User: The target is the hydrogenase maturation nickel metallochaperone HypA, from unclassified Acidobacteriota.

Target sequence: MHELSLAAGILDIVRQHVQVSQAGRVRAVRVRVGEAAGVVPDSLDFCFDAIVIDTPFAAAFLEIDHVAGDVLQVVDVELDDAMEATA

Starting antibody Fv, numbered sequentially along each chain (H: heavy, L: light, target residues unprefixed): VH: EVQLQQSGPGLVKPSQTLSLTCAISGDSVNSDNVAWNWIRQSPSRGLEWLGRTLILEFVINDYAVSVKSRITINPDTSKNQFSLQLNSVTPEDTAVYYCARYANVTNPDSSAFGMDVWGQGTMVTVSS VL: QAVVTQPASVSGSPGQSITISCTGTSSDVRLFKFLSWYQQHPGKAPKLIIYEVSNRPSGISYRFSGSKSGNTASLTISGLQAEDEANYYCSSGKIRPSFGGGTKVTVL

Folding the sequences together gives this model.
């Protein structure tokens, strides 16, 4: 499953750049996906949603920017600023 | 056109297991990029998402915290259906139960996912 | 526990526009990216009319429009018709939806 392996790779990048204690605060994971990358964006989105089930990242979702070229890039990770009071 | 047809008993005694089935036509329970959901509705609590099942390389289930200890959802590829089992029911489980498909929703402006097809609903009464 | 709240009822006369609000009880406005609206007539299953705040599925009238500002989403029904009399539910969250309590629309 091409998109499943790509989604797993994206999640691994997020894990490398976000402390485990903040995993539950991750919301938007922005990625650029090129038209020539051989990636089906809707499938990538669905696979990411599936692999975060039962992980600390269960609130995370992709925001896919469609671009030209052969690109697949994690651009940034947005945390939920409003989570400070209730955990 | 995708259709969801529900079946199962409408009356269940307290402490027993509620068991429902949702049969799929026009799609496959193991279709790529599709998730299959159970939702219930009661006058006192409104619409409540219970859980979902999906098949990627293997079955993935995701259950609402409120029912996680009592719920099982199973896909059946040979019959092209998925089931709901809710153990140890009480009168508070009385509701109309719906199955629903979560899939890509196409329109001229955007392409994204939603619960676009629903079963007809099954009224389940839990009473002694 | 509900993530979103709706008014219990809204009414309007035929031909008017009405707006139904859906307000988050959380300050995390990013959760509203995946807000959906459903129409439900008595005895029928819910029908998806808006997804991702403002998108209409194929077959849904342009009279239905969705928007958001901050932690409040809105469904607007323009050119109100008798068949619009129904219950309307918003839901927040992408894969684990949380439904509002519903709004009964009455056409006067």
């Amino acid at each position: 499953m091409h998109e499943l392996s790509l989604a797993a790779g994206i999640l691994d990048i997020v894990r490398q750049h976000v402390q485990v204690s903040q995993a539950g605060r991750v919301r938007a994971v922005r990625v650029r996906v090129g038209e020539a990358a051989g990636v089906v964006p809707d499938s990538l989105d669905f696979c990411f949603d599936a692999i975060v089930i039962d992980t600390p990242f269960a609130a995370a979702f992709l925001e896919i920017d469609h671009v030209a070229g052969d690109v697949l890039q994690v651009v940034d990770v947005e945390l939920d600023d409003a989570m400070e009071a209730t955990a | 056109e995708v259709q969801l047809q529900q079946s199962g008993p409408g009356l269940v005694k307290p402490s027993q297991t509620l068991s429902l089935t949702c049969a799929i036509s026009g799609d496959s329970v193991n279709s790529d990029n599709v998730a299959w959901n159970w939702i219930r509705q009661s006058p006192s609590r409104g619409l409540e998402w219970l859980g979902r099942t999906l098949i990627l390389e293997f079955v993935i289930n995701d259950y609402a915290v409120s029912v996680k200890s009592r719920i099982t959802i199973n896909p059946d590829t040979s019959k092209n259906q998925f089931s709901l089992q809710l153990n140890s029911v009480t009168p508070e489980d009385t509701a109309v139960y719906y199955c629903a498909r979560y899939a890509n929703v196409t329109n001229p402006d955007s392409s994204a996912f939603g619960m676009d097809v629903w079963g007809q609903g099954t009224m389940v009464t839990v009473s002694s | 526990q509900a993530v979103v709240t709706q008014p219990a009822s809204v009414s309007g006369s035929p031909g008017q526009s009405i707006t139904i609000s859906c307000t988050g009880t959380s300050s995390d406005v990013r959760l509203f990216k995946f807000l959906s609206w459903y129409q439900q007539h008595p005895g029928k299953a819910p029908k998806l009319i808006i997804y991702e705040v403002s998108n209409r599925p194929s077959g849904i009238s342009y009279r239905f429009s969705g928007s958001k500002s901050g932690n409040t989403a809105s469904l607007t029904i323009s050119g109100l018709q008798a068949e619009d009399e129904a219950n309307y539910y918003c839901s927040s969250g992408k894969i684990r939806p949380s439904f509002g309590g519903g709004t009964k629309v009455t056409v006067l």

Reply: Every structure here, and every gain, loss or lack of change in binding, is computed rather than measured.

User: What happens with H:Leu56 to Phe and H:Asn104 to Arg? The leucine grazes Leu4, Phe46 and Ala50, and the asparagine hydrogen-bonds to Asp42.

Reply: Predicted binding is weaker, so the starting design remains the current lead. H:Phe56 rests against Met1 and Cys47, and H:Arg104 forms a salt bridge with Asp42, but neighboring contacts with Leu4, Ser43 and Phe46 are lost. The ring may crowd its surroundings, though either swap could be responsible.

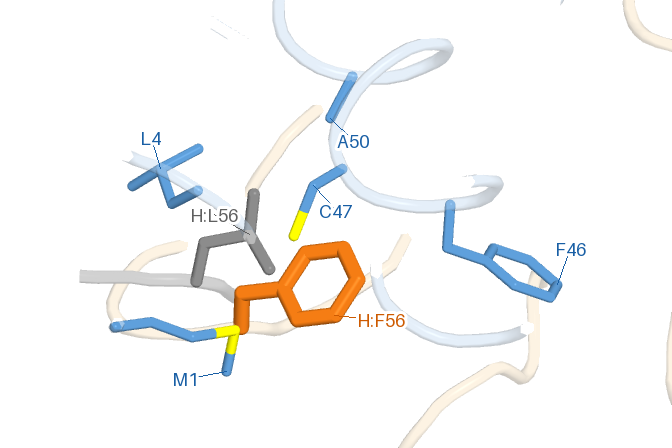
H:Leu56 to Phe near Leu4, Phe46 and Cys47, with the old side chain gray, the new one orange and target residues blue. The close-ups each come from a single predicted structure, whose polar contacts are dashed; a bond that most other predictions lack is treated as absent in the text.

User: What about H:Phe113 to Ile with L:Phe34 to Val? The first ring lies against Asp42 and Phe46, the second against Phe61.

Reply: This variant has much weaker predicted binding and is set aside. No reliable bound arrangement emerges, so its contacts are unknown. Smaller branched side chains may be unable to replace the broad faces of these rings.

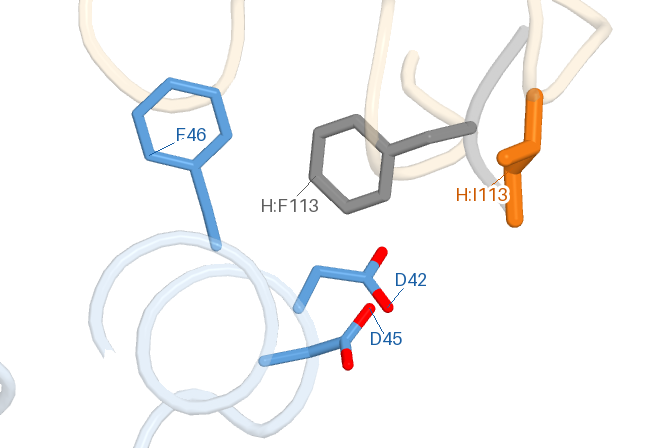
H:Phe113 to Ile near Asp42 and Phe46, with the variant laid onto the earlier pose.

User: And H:Asn33 to Ser with L:Phe34 to Ile? The asparagine hydrogen-bonds to Ser43 and touches Phe46, while the ring meets Phe61.

Reply: Predicted binding is far weaker than the current lead's, and the placement is too uncertain to read contacts from. Both variants lacking L:Phe34 fare this way, suggesting that its aromatic pairing matters, although each carries another swap.

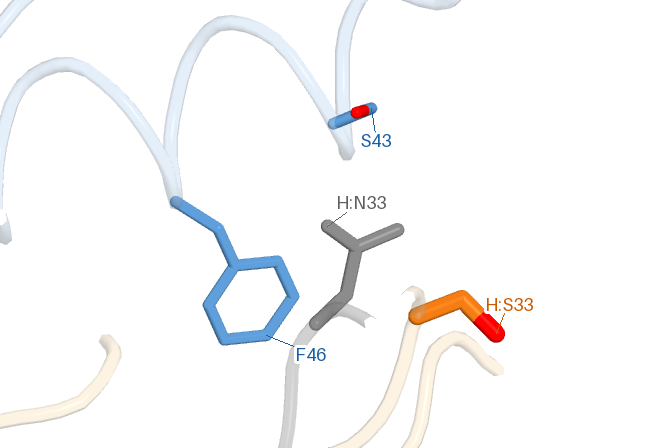
H:Asn33 to Ser beside Ser43 and Phe46.

User: Suppose we take H:Leu56 to Ile and H:Asn104 to Tyr, changing the light touch on Leu4, Phe46 and Ala50 and the hydrogen bond to Asp42.

Reply: Predicted binding is about the same, and the current lead stays. H:Ile56 sits more snugly on those residues, while H:Tyr104 lies along Asp45 and Phe46 and hydrogen-bonds to Asp49. H:Asn33 and H:Ala35 lose Phe46, so gains and losses may cancel.

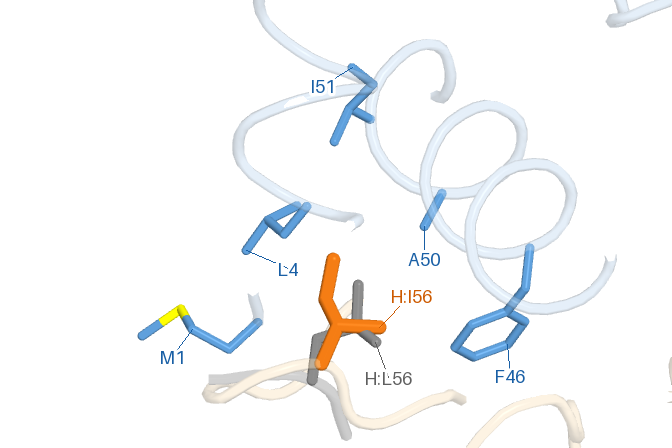
H:Leu56 to Ile among Leu4, Phe46 and Ala50.

User: How does H:Val34 to Thr with L:Ile95 to Asn fare? The valine only brushes Phe46, and the isoleucine leans on Asp49.

Reply: Predicted binding is stronger, making this the current lead. H:Thr34 still only brushes Phe46, whereas L:Asn95 keeps the Asp49 contact and adds a hydrogen bond. An amide plausibly suits a carboxylate better than a hydrocarbon does, though the threonine may also contribute.

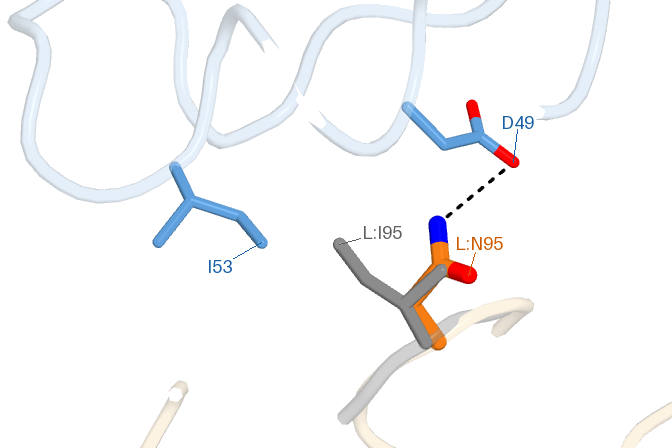
L:Ile95 to Asn near Asp49 and Ile53.

User: What of H:Phe58 to Arg with H:Asn104 to Arg? The phenylalanine has no lasting target contact, and the asparagine hydrogen-bonds to Asp42.

Reply: The pair gives stronger predicted binding, and both swaps join the current lead. H:Arg104 presses against Asp42 in a salt bridge, H:Leu56 gains Cys47, and H:Arg58 finds no steady partner. Positive charge probably suits this acidic stretch of helix. That casts suspicion on H:Phe56 in the earlier H:Arg104 variant, though the backgrounds differ.

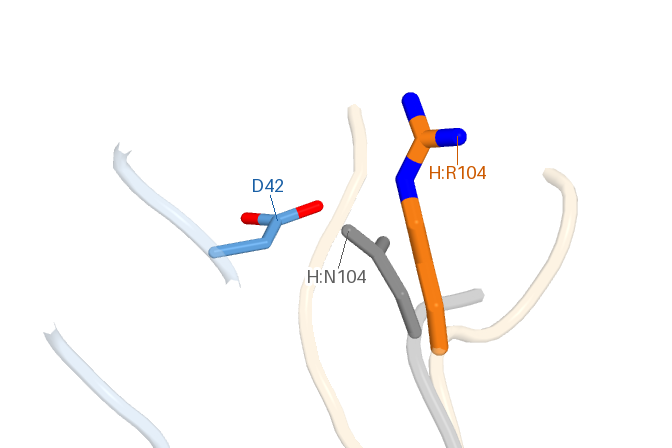
H:Asn104 to Arg beside Asp42.

User: Consider L:Asp28 to Tyr and L:Leu31 to Asp. The aspartate forms a salt bridge with Arg27, and the leucine touches Arg27 and Phe61.

Reply: There is little change in predicted binding, so neither is kept. L:Tyr28 spreads over Arg27, Phe61, Glu78 and Asp80 and hydrogen-bonds to Glu78, while L:Asp31 scarcely reaches Phe61. The ring may simply compensate for the lost salt bridge and leucine packing.

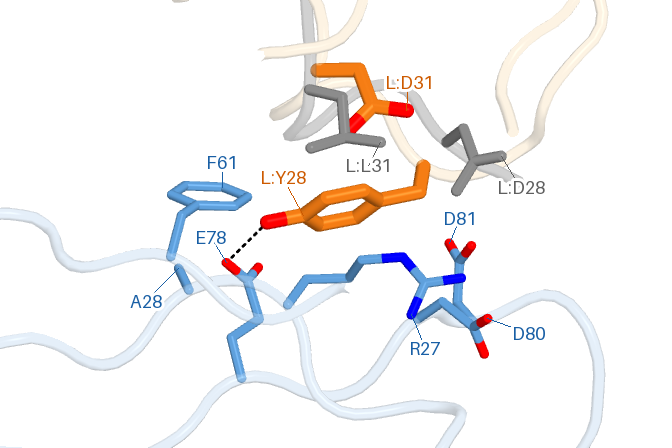
L:Asp28 to Tyr and L:Leu31 to Asp near Arg27, Phe61 and Glu78, with the old binder laid onto the new pose.

User: What about H:Leu56 to Phe with H:Glu57 to Lys? The leucine now contacts Met1, Leu4 and Cys47. The glutamate touches Leu4 and hydrogen-bonds to the Met1 backbone.

Reply: Predicted binding becomes much weaker, and the current lead holds. H:Phe56 meets Leu4, Cys47 and Ala50, but H:Lys57 loses the hydrogen bond and hardly reaches Leu4. H:Ala35 also loses Phe46. Lysine cannot accept a hydrogen bond as glutamate does, which may compound crowding by the ring.

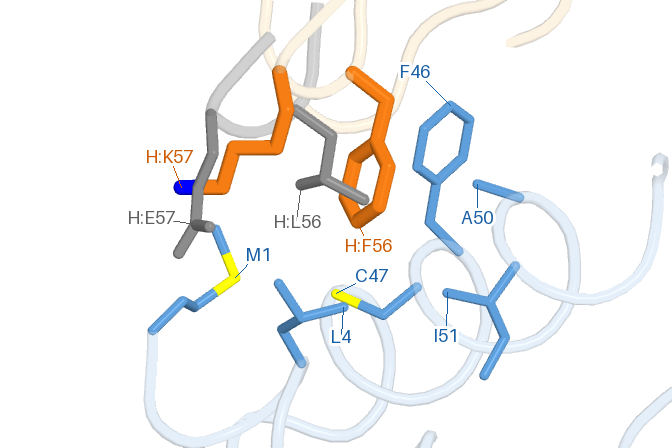
H:Leu56 to Phe and H:Glu57 to Lys near Met1, Leu4 and Cys47.

User: And H:Leu56 to Trp with L:Asp28 to Gln? These alter the packing on Met1, Leu4 and Cys47 and the salt bridge to Arg27.

Reply: Much weaker binding is predicted, so both are dropped. H:Trp56 contacts Met1, Phe46 and Cys47, while L:Gln28 has no steady partner. L:Lys33 loses its Glu63 salt bridge to L:Arg30, which also sits near the target's like-charged Arg30. Excess bulk and disturbed charge pairing could both contribute.

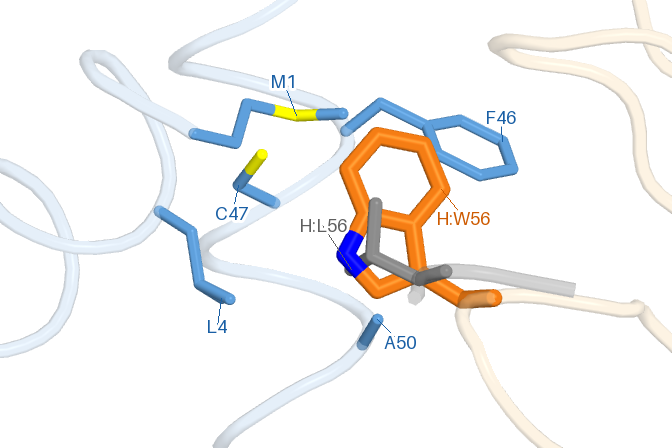
H:Leu56 to Trp near Met1, Phe46 and Cys47.

User: Take H:Leu56 to Tyr with H:Phe113 to Arg. The leucine sits on Met1, Leu4 and Cys47, and the phenylalanine on Asp42 and Phe46.

Reply: The current lead stays, as predicted binding is far weaker. H:Tyr56 keeps the leucine's partners and adds Phe46 and Ala50. H:Arg113 bridges to Asp42, and other salt bridges appear at Asp45 and Asp54. However, H:Arg113 and H:Ala35 lack Phe46 contacts, and H:Asn33 loses Ser43. Extra charge pairs apparently cannot replace a close fit around Phe46.

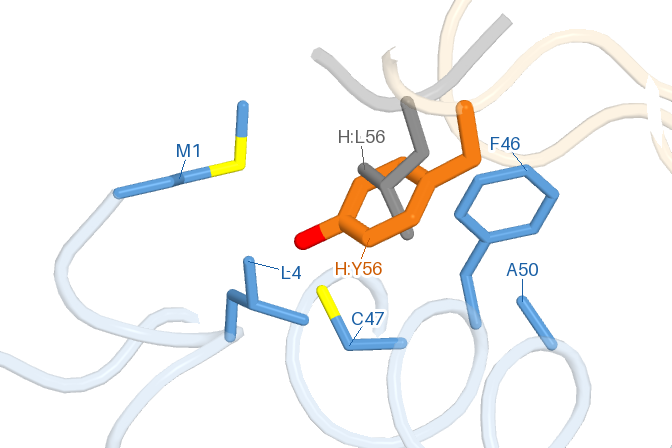
H:Leu56 to Tyr among Met1, Leu4, Phe46, Cys47 and Ala50.

User: What follows from H:Leu54 to Lys and L:Asn95 to Met? The leucine rests on Phe46, and the asparagine hydrogen-bonds to Asp49.

Reply: Predicted binding is much weaker, and neither carries forward. H:Lys54 still touches Phe46, and L:Met95 touches Asp49 without the hydrogen bond. A charge against an aromatic patch and a greasy chain against a carboxylate are both plausible mismatches.

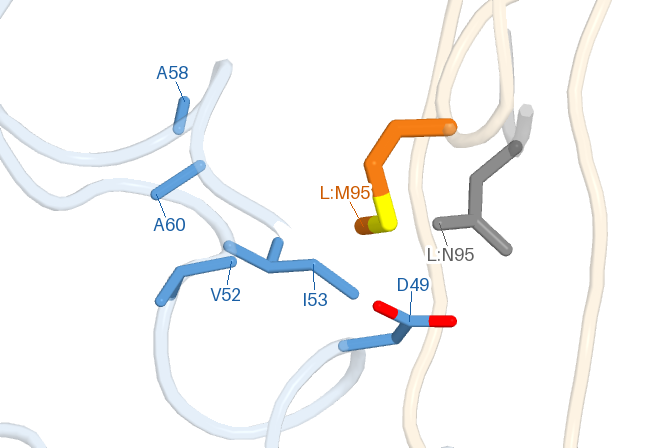
L:Asn95 to Met near Asp49, Val52 and Ile53.

User: How about H:Ala103 to Ser and H:Met115 to Leu? Neither residue has a steady target contact.

Reply: Predicted binding is essentially unchanged, as is the current lead. The new side chains also stay clear of the target, and these modest swaps probably preserve the loop's shape.

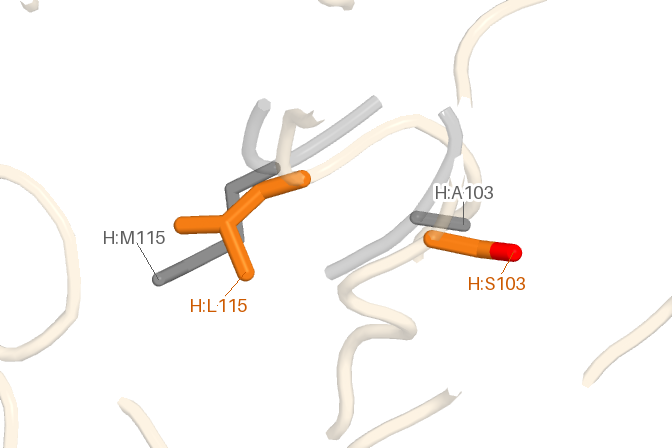
H:Ala103 to Ser and H:Met115 to Leu, with no target residue close enough to draw.

User: And H:Leu56 to Val with H:Ser111 to Ile? The leucine contacts Met1, Leu4 and Cys47, while the serine only skims Asp42.

Reply: This variant roughly matches the current lead in predicted binding and does not replace it. H:Val56 touches Leu4 and Phe46, H:Ile111 still skims Asp42, and nearby residues gain Ala50 and Ile53. Position H:56 seems to accommodate compact aliphatic side chains more readily than rings.

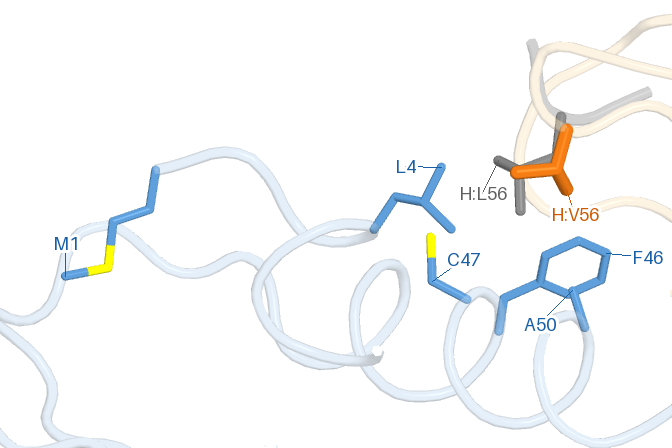
H:Leu56 to Val near Leu4, Phe46 and Cys47.

User: What about L:Arg30 to Asn with L:Lys33 to Arg? The arginine touches Arg27, bridges to Glu78 and Asp81, and hydrogen-bonds to the Leu79 backbone. The lysine touches Phe61 and bridges to Glu63.

Reply: Stronger predicted binding makes this the current lead. L:Asn30 lies against Phe61 and hydrogen-bonds to Glu78. L:Arg33 keeps the lysine's interactions and adds packing on Glu63, while H:Tyr102 gains Phe46. Removing a positive charge beside Arg27 may help, as may arginine's broad, flat tip, but their effects are not separated.

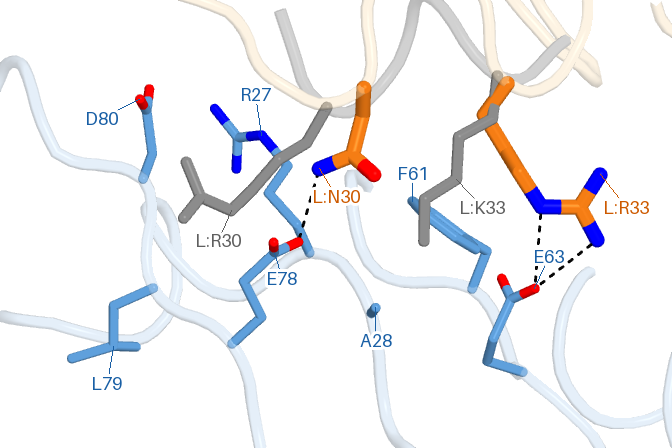
L:Arg30 to Asn and L:Lys33 to Arg near Arg27, Phe61, Glu63 and Glu78.

User: Suppose we take H:Phe113 to Tyr and L:Arg33 to Asn. The ring contacts Asp42 and Phe46, and the arginine touches Phe61 and bridges to Glu63.

Reply: Predicted binding is weaker, so the current lead stands. The binder shifts position: H:Tyr113 retains only Asp42, L:Asn33 has no lasting contact, and H:Asn33 loses Ser43. The shorter, neutral asparagine probably cannot hold Glu63, and the added hydroxyl may unsettle the fit at Phe46.

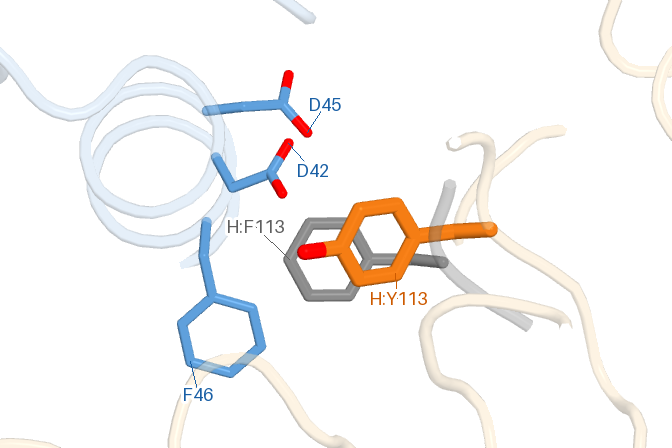
H:Phe113 to Tyr near Asp42, Asp45 and Phe46.

User: What happens with H:Ala35 to Met and L:Asn95 to Phe? The alanine touches Phe46, and the asparagine hydrogen-bonds to Asp49.

Reply: The prediction is for much weaker binding, and both are discarded. Each new residue keeps its partner, but the Asp49 hydrogen bond disappears and H:Tyr102 loses Phe46. Methionine may overfill the alanine's space, and a large nonpolar group again looks ill-suited to Asp49.

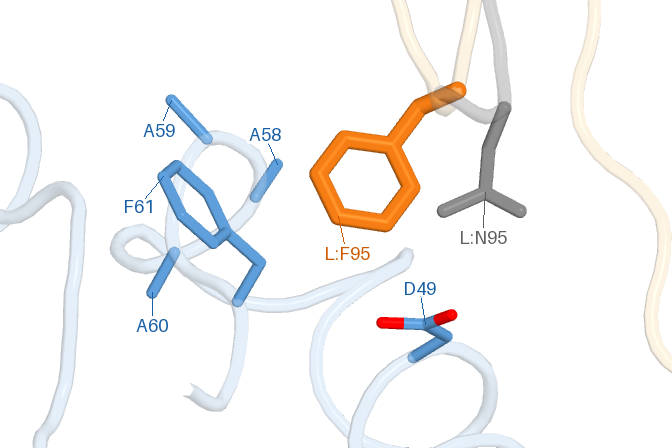
L:Asn95 to Phe near Asp49, Ala58 and Phe61.

User: And H:Leu54 to Ile with L:Asn95 to Asp? The leucine lies on Phe46, and the asparagine hydrogen-bonds to Asp49.

Reply: Predicted binding stays about level, leaving the current lead in place. H:Ile54 keeps Phe46, but L:Asp95 puts like charge beside Asp49, and H:Leu56 loses Leu4 and Cys47. The contacts do not explain why this costs so little. Small size and polarity may matter more at L:95 than the hydrogen bond itself.

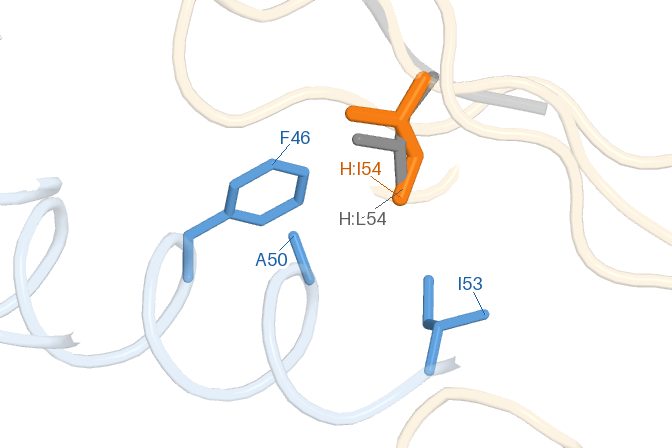
H:Leu54 to Ile near Phe46, Ala50 and Ile53.

User: Which design comes out best overall?

Reply: It is the current lead, which carries H:Val34 to Thr, H:Phe58 to Arg, H:Asn104 to Arg, L:Arg30 to Asn, L:Lys33 to Arg and L:Ile95 to Asn. Its predicted binding is much stronger than the starting design's, and its interface is modelled with confidence.

Final sequence: VH: EVQLQQSGPGLVKPSQTLSLTCAISGDSVNSDNTAWNWIRQSPSRGLEWLGRTLILERVINDYAVSVKSRITINPDTSKNQFSLQLNSVTPEDTAVYYCARYARVTNPDSSAFGMDVWGQGTMVTVSS VL: QAVVTQPASVSGSPGQSITISCTGTSSDVNLFRFLSWYQQHPGKAPKLIIYEVSNRPSGISYRFSGSKSGNTASLTISGLQAEDEANYYCSSGKNRPSFGGGTKVTVL

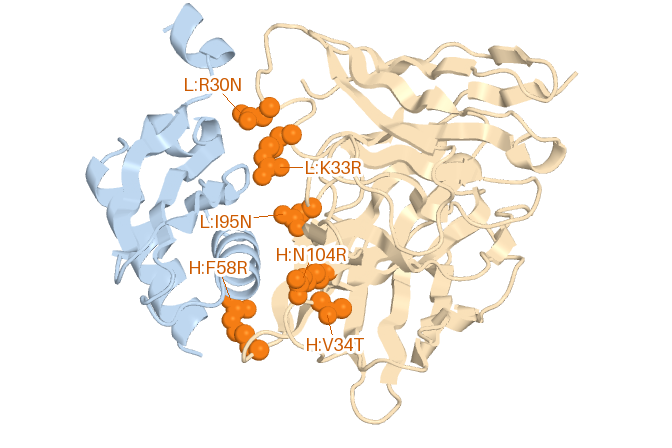
The whole final complex, with the target pale blue, the binder pale orange and the changed side chains as orange spheres.

User: What does this target want from a binder?

Reply: The predictions favor a close, largely nonpolar fit around Phe46, supplied by small H:Ala35, aliphatic H:Leu54 and aromatic H:Tyr102 and H:Phe113, with H:Asn33 hydrogen-bonding to Ser43. Nearby, they favor a compact aliphatic residue at H:56 against Leu4, and H:Glu57 at the Met1 backbone.

Along the acidic helix, the preferred design pairs H:Arg104 with Asp42 and L:Lys94 with Asp45 and Asp49, and places a small polar residue at L:95. On the strands, it uses aromatic L:Phe34 against Phe61, long, positive L:Arg33 for Glu63 and neutral L:Asn30 for Glu78.

Because the swaps come in pairs, individual preferences remain inferences. The predictions argue against rings at H:56, bulk at H:35, positive charge at H:54 or H:57, large nonpolar residues at L:95, and giving up H:Phe113, L:Phe34 or the Glu63 salt bridge.